# Designing a minibinder against a tetratricopeptide repeat protein

A tyrosine on a loop of the target, a tetratricopeptide repeat-containing protein, offers a binder both an aromatic surface and a hydrogen-bonding hydroxyl. All structures here are computed, and every verdict on binding comes from prediction rather than measurement.

Target sequence: MKKWMFFGALLCLGLGGCATHGCDTSAPGSPCRADYLLYQNDMLQAKLLINERREENYELASALLKRAAKQDATGEAEFYQAVLLIRLGADEHQVNDMLKESADRKYPLAIALLAERTATRDQEKALIYRSQYDELDVAKSGYPSFAQALIVVNKLVARNK

Starting 67-residue minibinder: SIRKAIEKALEYARENFLFEEARRLEELAEKVDDEEEGGGYSKEEVKEALVDILGERLAKKFDSYFD

Computed backbone of the complex, before any changes:
């Protein structure tokens, strides 16, 4: 029991609200568990490809993120799609729309990046994003302080290592 | 040890900005500590948890820390 609950609790906590009445991601062999495992693999593989900074892998990373977005409740998939768009020099409206989708799900790094990207054009709106970050319970979620989040997102969006 | 393997995986996750995985690894570490030095969890169960969190290829990098 305790060992089974250990694995189940980890999976459920990873998705927040997705493990409710219609789907048990902890049950071996269930369709929900298979979908959850695929989502985890897609998301992780995409992040590792993005961190390698090899542009020839960005098409694969994008495809993995698009598939992961179907299961992702956290906004992480949209955030990393925005990272790729920025690195590839995509249109600013396209980038901001993707980041707003991520921030709407309260993804901390998207909120931080929007605060930074907005600061020179609309300081009042940038302060609203900063306030949204301060309202997050990042200590319990394992995400960094706002200052550290800015360092992280600046490293992620930079074209060069 | 089990704790060492989790600590190294957590260090890797944080260094590579894998914060969702780091959160899951912290929860794993808390459960292992609550069970008095992992007395309720085998090495194989924790290795499977690492595979669930980090995928098989990455999780294998931490196998030696269990010894």
């Amino acid at each position: 029991m305790k060992k089974w609950m250990f694995f189940g609790a980890l999976l459920c906590l990873g998705l927040g609200g997705c493990a409710t009445h219609g789907c048990d991601t902890s049950a071996p062999g269930s369709p929900c568990r298979a979908d959850y495992l695929l989502y985890q693999n897609d998301m992780l593989q995409a992040k590792l490809l993005i961190n390698e900074r090899r542009e020839e892998n960005y098409e694969l990373a994008s495809a993995l993120l698009k598939r992961a977005a179907k299961q992702d409740a956290t906004g992480e998939a949209e955030f990393y799609q925005a990272v790729l768009l920025i690195r590839l020099g995509a249109d600013e409206h396209q980038v901001n729309d993707m980041l707003k989708e991520s921030a709407d799900r309260k993804y901390p790094l998207a909120i931080a990046l929007l605060a930074e990207r907005t600061a020179t054009r609309d300081q009042e709106k940038a302060l609203i994003y900063r306030s949204q970050y301060d309202e997050l319970d990042v200590a319990k979620s394992g995400y960094p302080s706002f200052a550290q989040a800015l360092i992280v997102v600046n490293k992620l969006v930079a074209r060069n290592k | 040890s089990i704790r060492k393997a989790i600590e190294k995986a957590l260090e890797y996750a944080r260094e590579n900005f894998l914060f969702e995985e780091a959160r899951r690894l912290e929860e794993l570490a808390e459960k292992v500590d609550d069970e008095e030095e992992g007395g309720g969890y085998s090495k194989e169960e924790v290795k499977e948890a690492l595979v669930d969190i980090l995928g098989e290829r990455l999780a294998k990098k931490f196998d030696s820390y269990f010894d």

That tyrosine is Y143. Initially, binder F19 rests against it and binder E20 hydrogen-bonds to it, while binder L18 and E21 meet target K47. Each variant is compared with the working design, the best so far.

1. Consider E27M with R57H, which together tend to leave predicted binding alone. Binder E27 in helix 2 only grazes target L10 and L13, and methionine finds no lasting partner. Position 57 in helix 4 has none either way. The pose shifts, and neither substitution is kept.

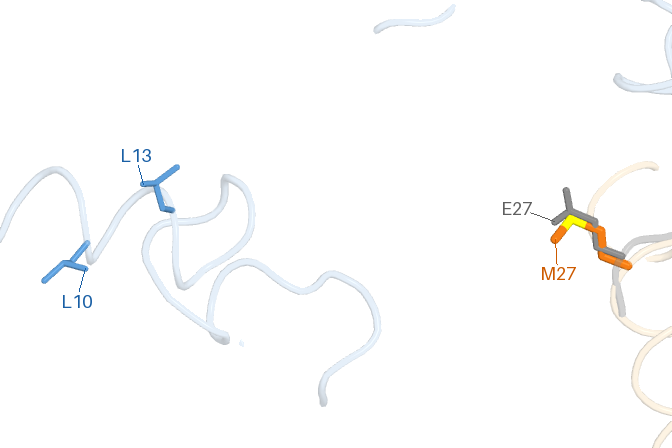
E27M near target L10 and L13, with the old side chain gray, the new one orange and target residues blue. Each close-up shows one of several predicted models, with close polar atoms joined by dashes; a bond that most other predictions lack is treated as absent in the text.

2. L18P, K31R and G55H versus the working design: a large predicted advantage to the working design. Binder loop residue L18 lies against target L44 and K47, whereas K31 and G55 make little or no contact. The variant cannot be placed reliably. Proline may distort the loop, but its effect is not isolated.

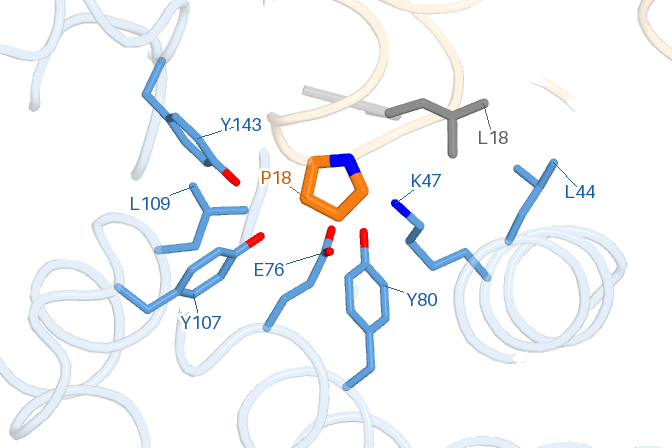
L18P laid onto the earlier pose, near target L44, K47 and Y143.

3. Swap in E26M and the design ends up a stronger predicted binder. In helix 2, glutamate has no steady partner, but methionine settles against target G142, and the backbone of binder F17 gains a hydrogen bond to target Y80. Glycine leaves its backbone accessible, which plausibly suits a flexible nonpolar neighbor. E26M is carried forward.

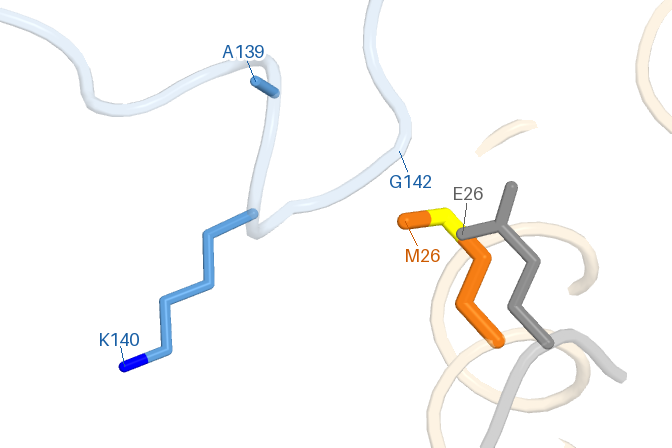
E26M with target A139, K140 and G142.

4. For R23K with A49V, the computed call is better. Lysine in helix 2 rests on target S141 just as arginine does, and binder position 49 in helix 3 has no stable contact before or after. The contacts do not explain the gain. Both substitutions join the working design.

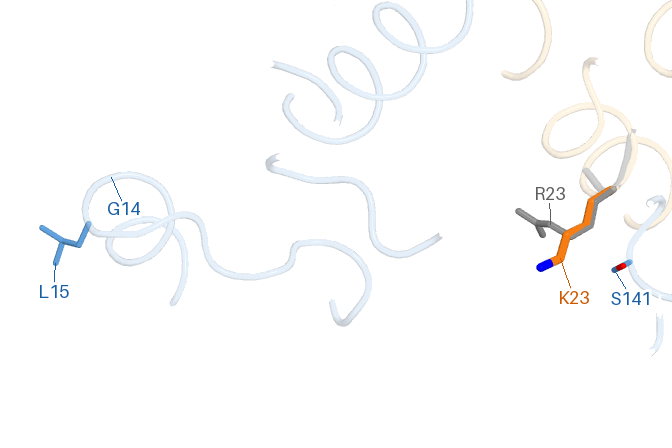
R23K with target G14, L15 and S141.

5. The variant with D52T and G55V is expected to bind about as tightly as the working design. Binder D52 in helix 3 gives up a salt bridge to target R33, leaving threonine to brush R33, L37 and Q40, while the loop valine gains packing on target L44. Loss and gain may cancel. Neither is kept.

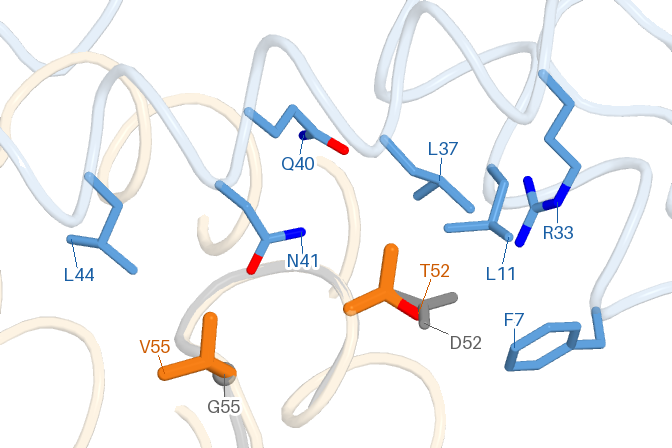
D52T and G55V near target R33, Q40 and L44, with the old binder laid onto the new pose.

6. Consider I53E, which leaves modelled binding about the same. This helix 3 position trades a glancing contact with target L44 for a hydrogen bond to target Q40. The bond may only repay the cost of stripping water from a carboxylate. I53 stays.

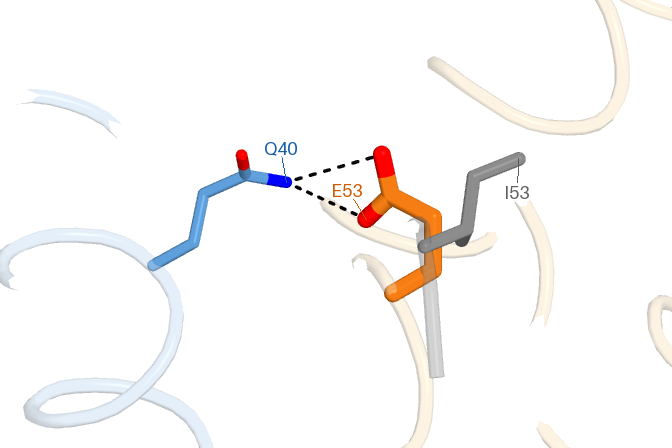
I53E with target Q40.

7. M26A versus the working design: the predicted advantage goes to the working design. Alanine loses the contact with target G142. Since methionine outperforms both alanine and glutamate, the position seems to reward nonpolar reach, beyond the mere removal of charge. M26 stays.

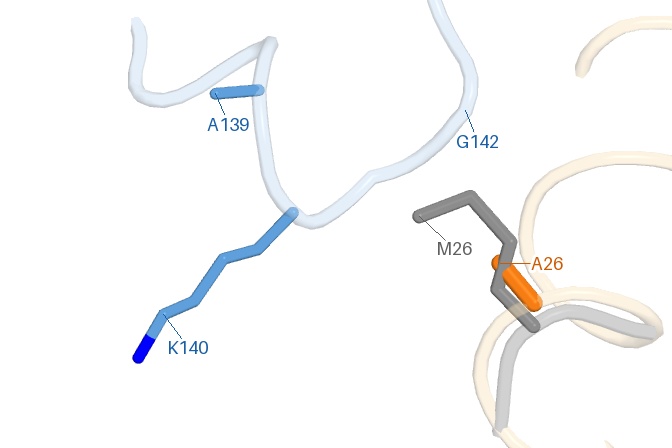
M26A with target A139, K140 and G142.

8. Swap in E20L, E21R and R24L, all in helix 2, and predicted binding ends up far weaker. Beforehand, binder E20 touches target T74 and E76 and hydrogen-bonds to Y143, binder E21 pairs with target K47, and binder R24 skims target Y36 and Q40. Afterward, no dependable pose emerges. Losing the glutamates is a likely cause, and the set is dropped.

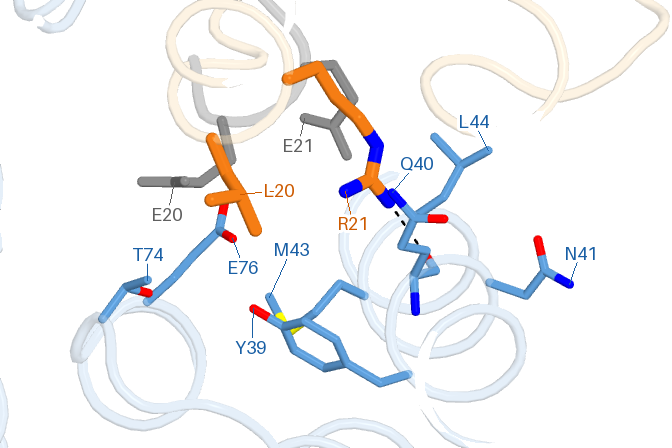
E20L and E21R near target Q40, L44, T74 and E76.

9. For L18V with R24D, the computed call is far worse. Valine still meets target L44 and K47, but the binder moves, its E20 leaves target T74, and D24 merely grazes target L10. Either the shorter loop side chain or the reversed charge could be responsible. Neither is kept.

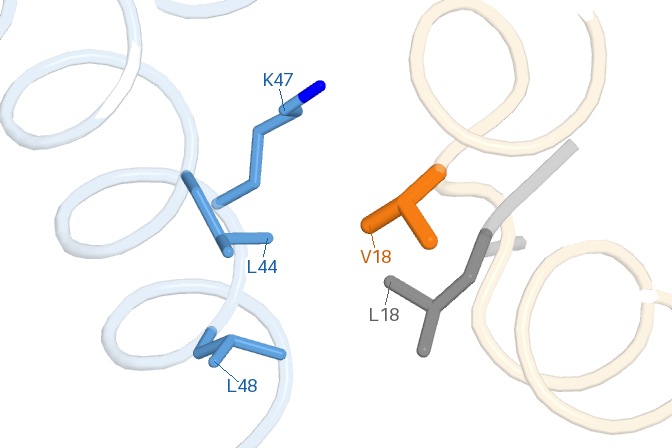
L18V with target L44, K47 and L48.

10. The variant with F17Y, A22V and G55N is expected to bind more tightly than the working design. In a shifted pose, binder loop residue Y17 keeps the backbone bond to target Y80 and the packing on V152 and L156, though not K155. Binder V22 in helix 2 now reaches target G142, and binder N55 lies against target L44. Filling out small side chains may help, but the credit cannot be divided. All three are carried forward.

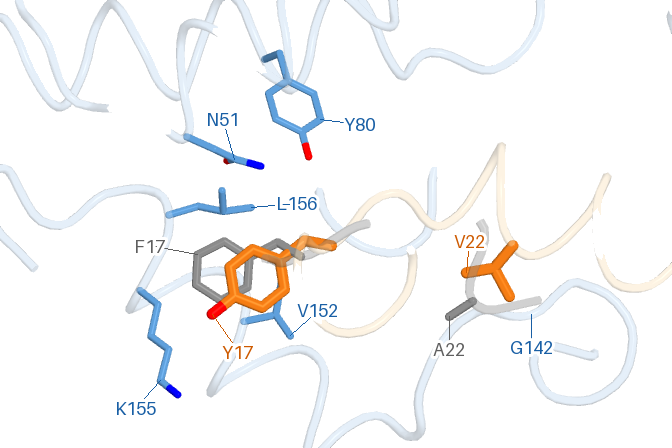
F17Y and A22V near target Y80, G142, V152 and L156.

11. Consider F19N with V49R, which greatly worsen predicted binding. Binder F19 in helix 2 nestles among target L109, Y143, P144 and V152, whereas asparagine retains only Y143. The pose moves, and binder V22 and M26 leave target G142, although binder N16 and Y17 find new contacts around target N51. Position 49 still has no steady partner, so the likelier cause is a small polar group in a hydrophobic patch. Both are dropped.

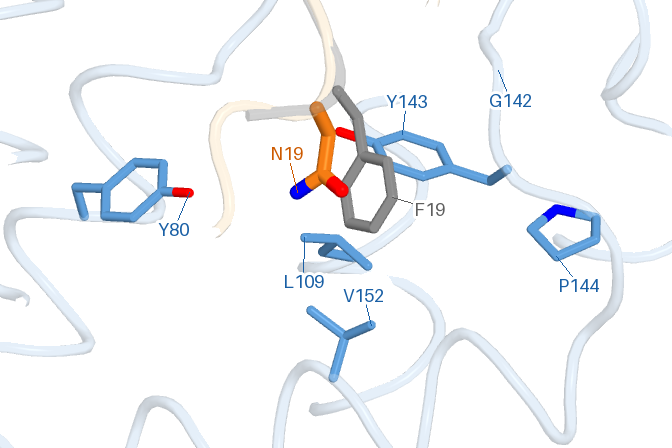
F19N among target L109, Y143, P144 and V152.

12. E21H and E48K versus the working design: the prediction strongly favors the working design. Histidine replaces the salt bridge to target K47 with a hydrogen bond, and binder H21 and L58 meet target L44 as the pose shifts. Position 48 in helix 3 remains unengaged, which points toward the lost charge pair. Neither is kept.

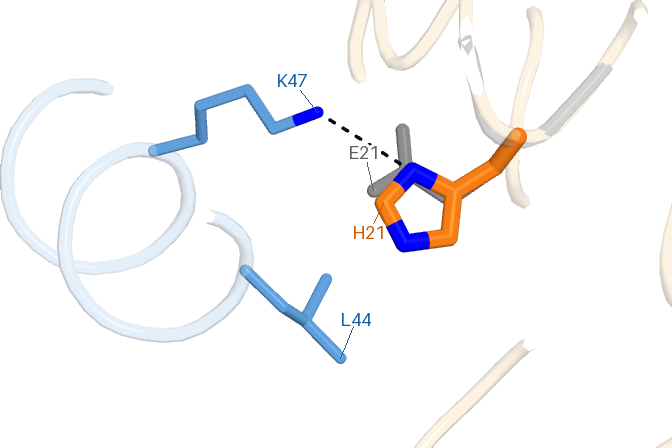
E21H with target L44 and K47.

13. Swap in E27M, E30V and K31Y along helix 2, and modelled binding ends up far weaker. Positions 27 and 30 lack steady partners throughout. Binder K31 skims target L11, while in the shifted variant binder Y31 and L28 rest on target L10. These added contacts do not explain the decline, and the set is discarded.

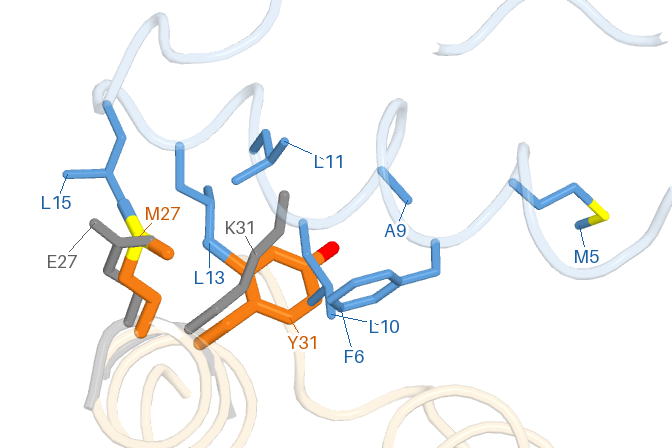
E27M and K31Y near target L10, L11 and L13.

14. For Y12R, E27Y and E48A, the predicted call is worse. Binder position 12 in helix 1 loses a faint touch on target L48, and the other positions hold no contact before or after. So little changes at the interface that the cause is unclear. None is kept.

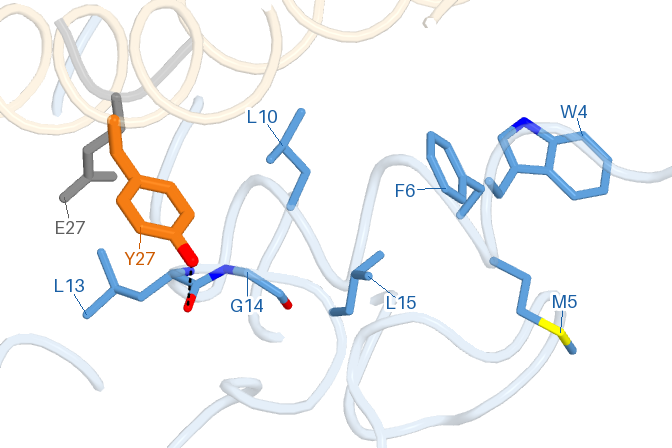
E27Y near target F6, L10 and L13.

15. The variant with K31I and N55D may well match the working design in predicted binding. Binder I31 reaches target F6, and binder D55 stays on target L44 while hydrogen-bonding to Q45. The shifted pose adds contacts at target L13 and G14, but binder E20 loses target T74 and binder D52 loses its backbone bond to target Q40. These changes may offset each other, and the working design stands.

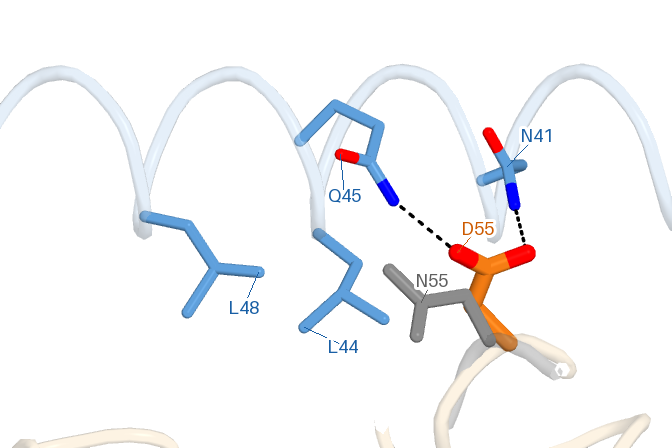
N55D with target N41, L44, Q45 and L48.

16. Consider E21R, which sharply worsens predicted binding. Glutamate pairs with target K47 despite the like charge of target E76 nearby. Arginine instead hydrogen-bonds to target Q40 and leans on L44. The binder shifts, its Y17 losing the bond to target Y80 and its E20 leaving target T74 and E76. This lone substitution suggests, in line with the histidine variant, that hydrogen bonds cannot replace the charge pair. E21 stays.

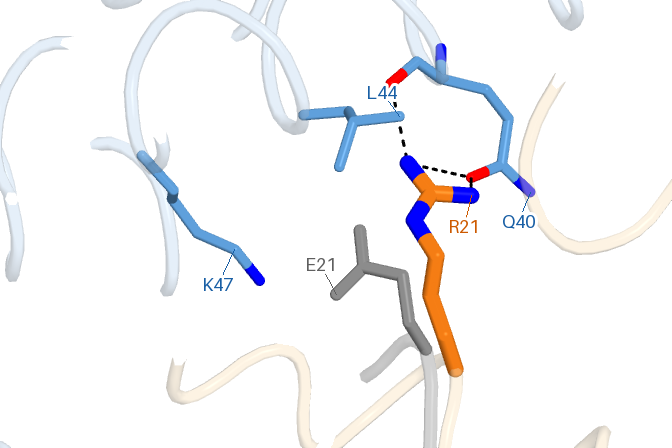
E21R with target Q40, L44 and K47.

17. F19Q, E20R and L54I versus the working design: a wide predicted margin for the working design. The variant has no trustworthy placement. Binder F19 and E20 both engage target Y143 beforehand, while loop residue L54 only brushes target L44, so the helix 2 substitutions are the likelier cause. All are dropped.

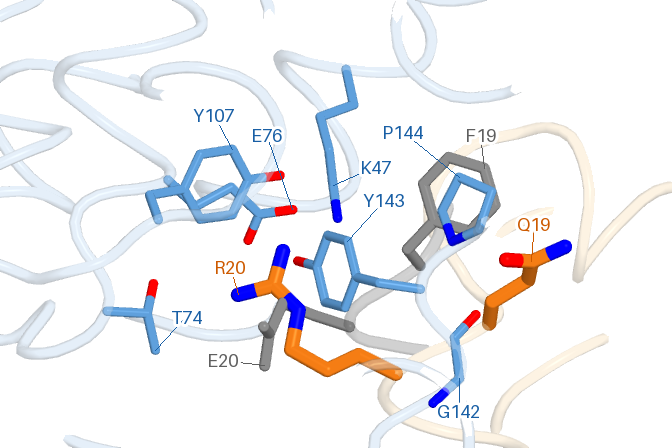
F19Q and E20R laid onto the earlier pose, near target T74, E76, Y143 and P144.

18. Swap in V22L, E27K and Y41H, and the design ends up a weaker predicted binder. Leucine still touches target G142, and binder position 27 and loop position 41 have no steady partners either way. The pose shifts, perhaps to accommodate leucine, but the contacts leave the cause open. None is kept.

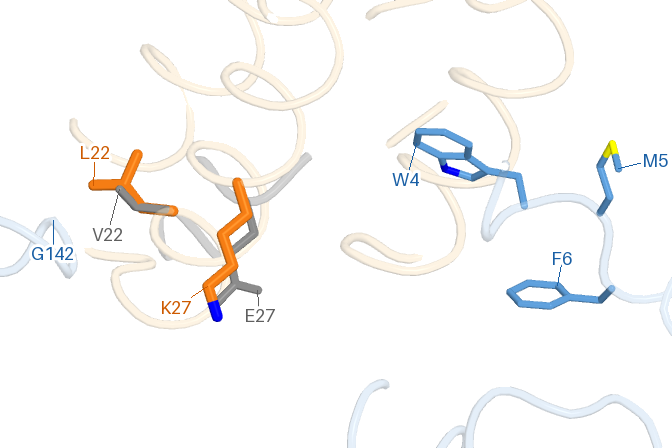
E27K and V22L with target W4, M5, F6 and G142.

The best design overall is variant 10, which carries F17Y, A22V, R23K, E26M, A49V and G55N. It is predicted to bind far better than the start, with a confidently modelled interface.

Final sequence: SIRKAIEKALEYARENYLFEEVKRLMELAEKVDDEEEGGGYSKEEVKEVLVDILNERLAKKFDSYFD

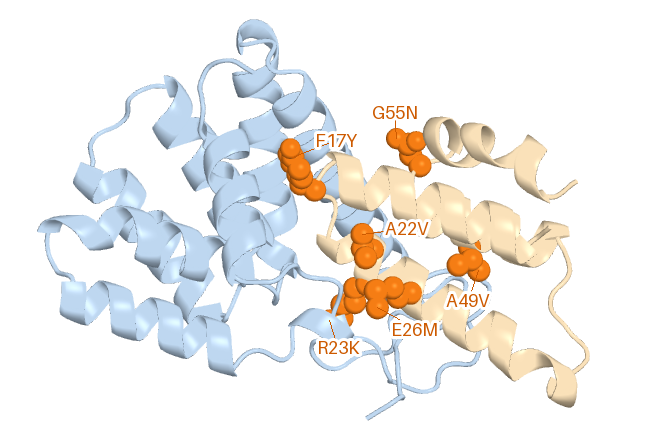
The final complex, with the target pale blue, the binder pale orange and side chains that differ from the start as orange spheres.

The predictions favor an interface built on binder positions 17 to 21: an aromatic ring at 17 against target V152 and L156, leucine at 18 against L44 and K47, phenylalanine at 19 in the hydrophobic patch around Y143, and glutamates at 20 and 21 for Y143 and K47. They also favor methionine at binder position 26 over target G142. Single substitutions support the choices at 21 and 26, while the rest, including binder V22, K23, V49 and N55, rely on grouped changes.

The predictions disfavor a positive charge at binder position 21, alanine at 26, and combinations that replace L18, make F19 polar or remove either central glutamate. Extra contacts with the target's N-terminal stretch come with no predicted gain in the variants that make them.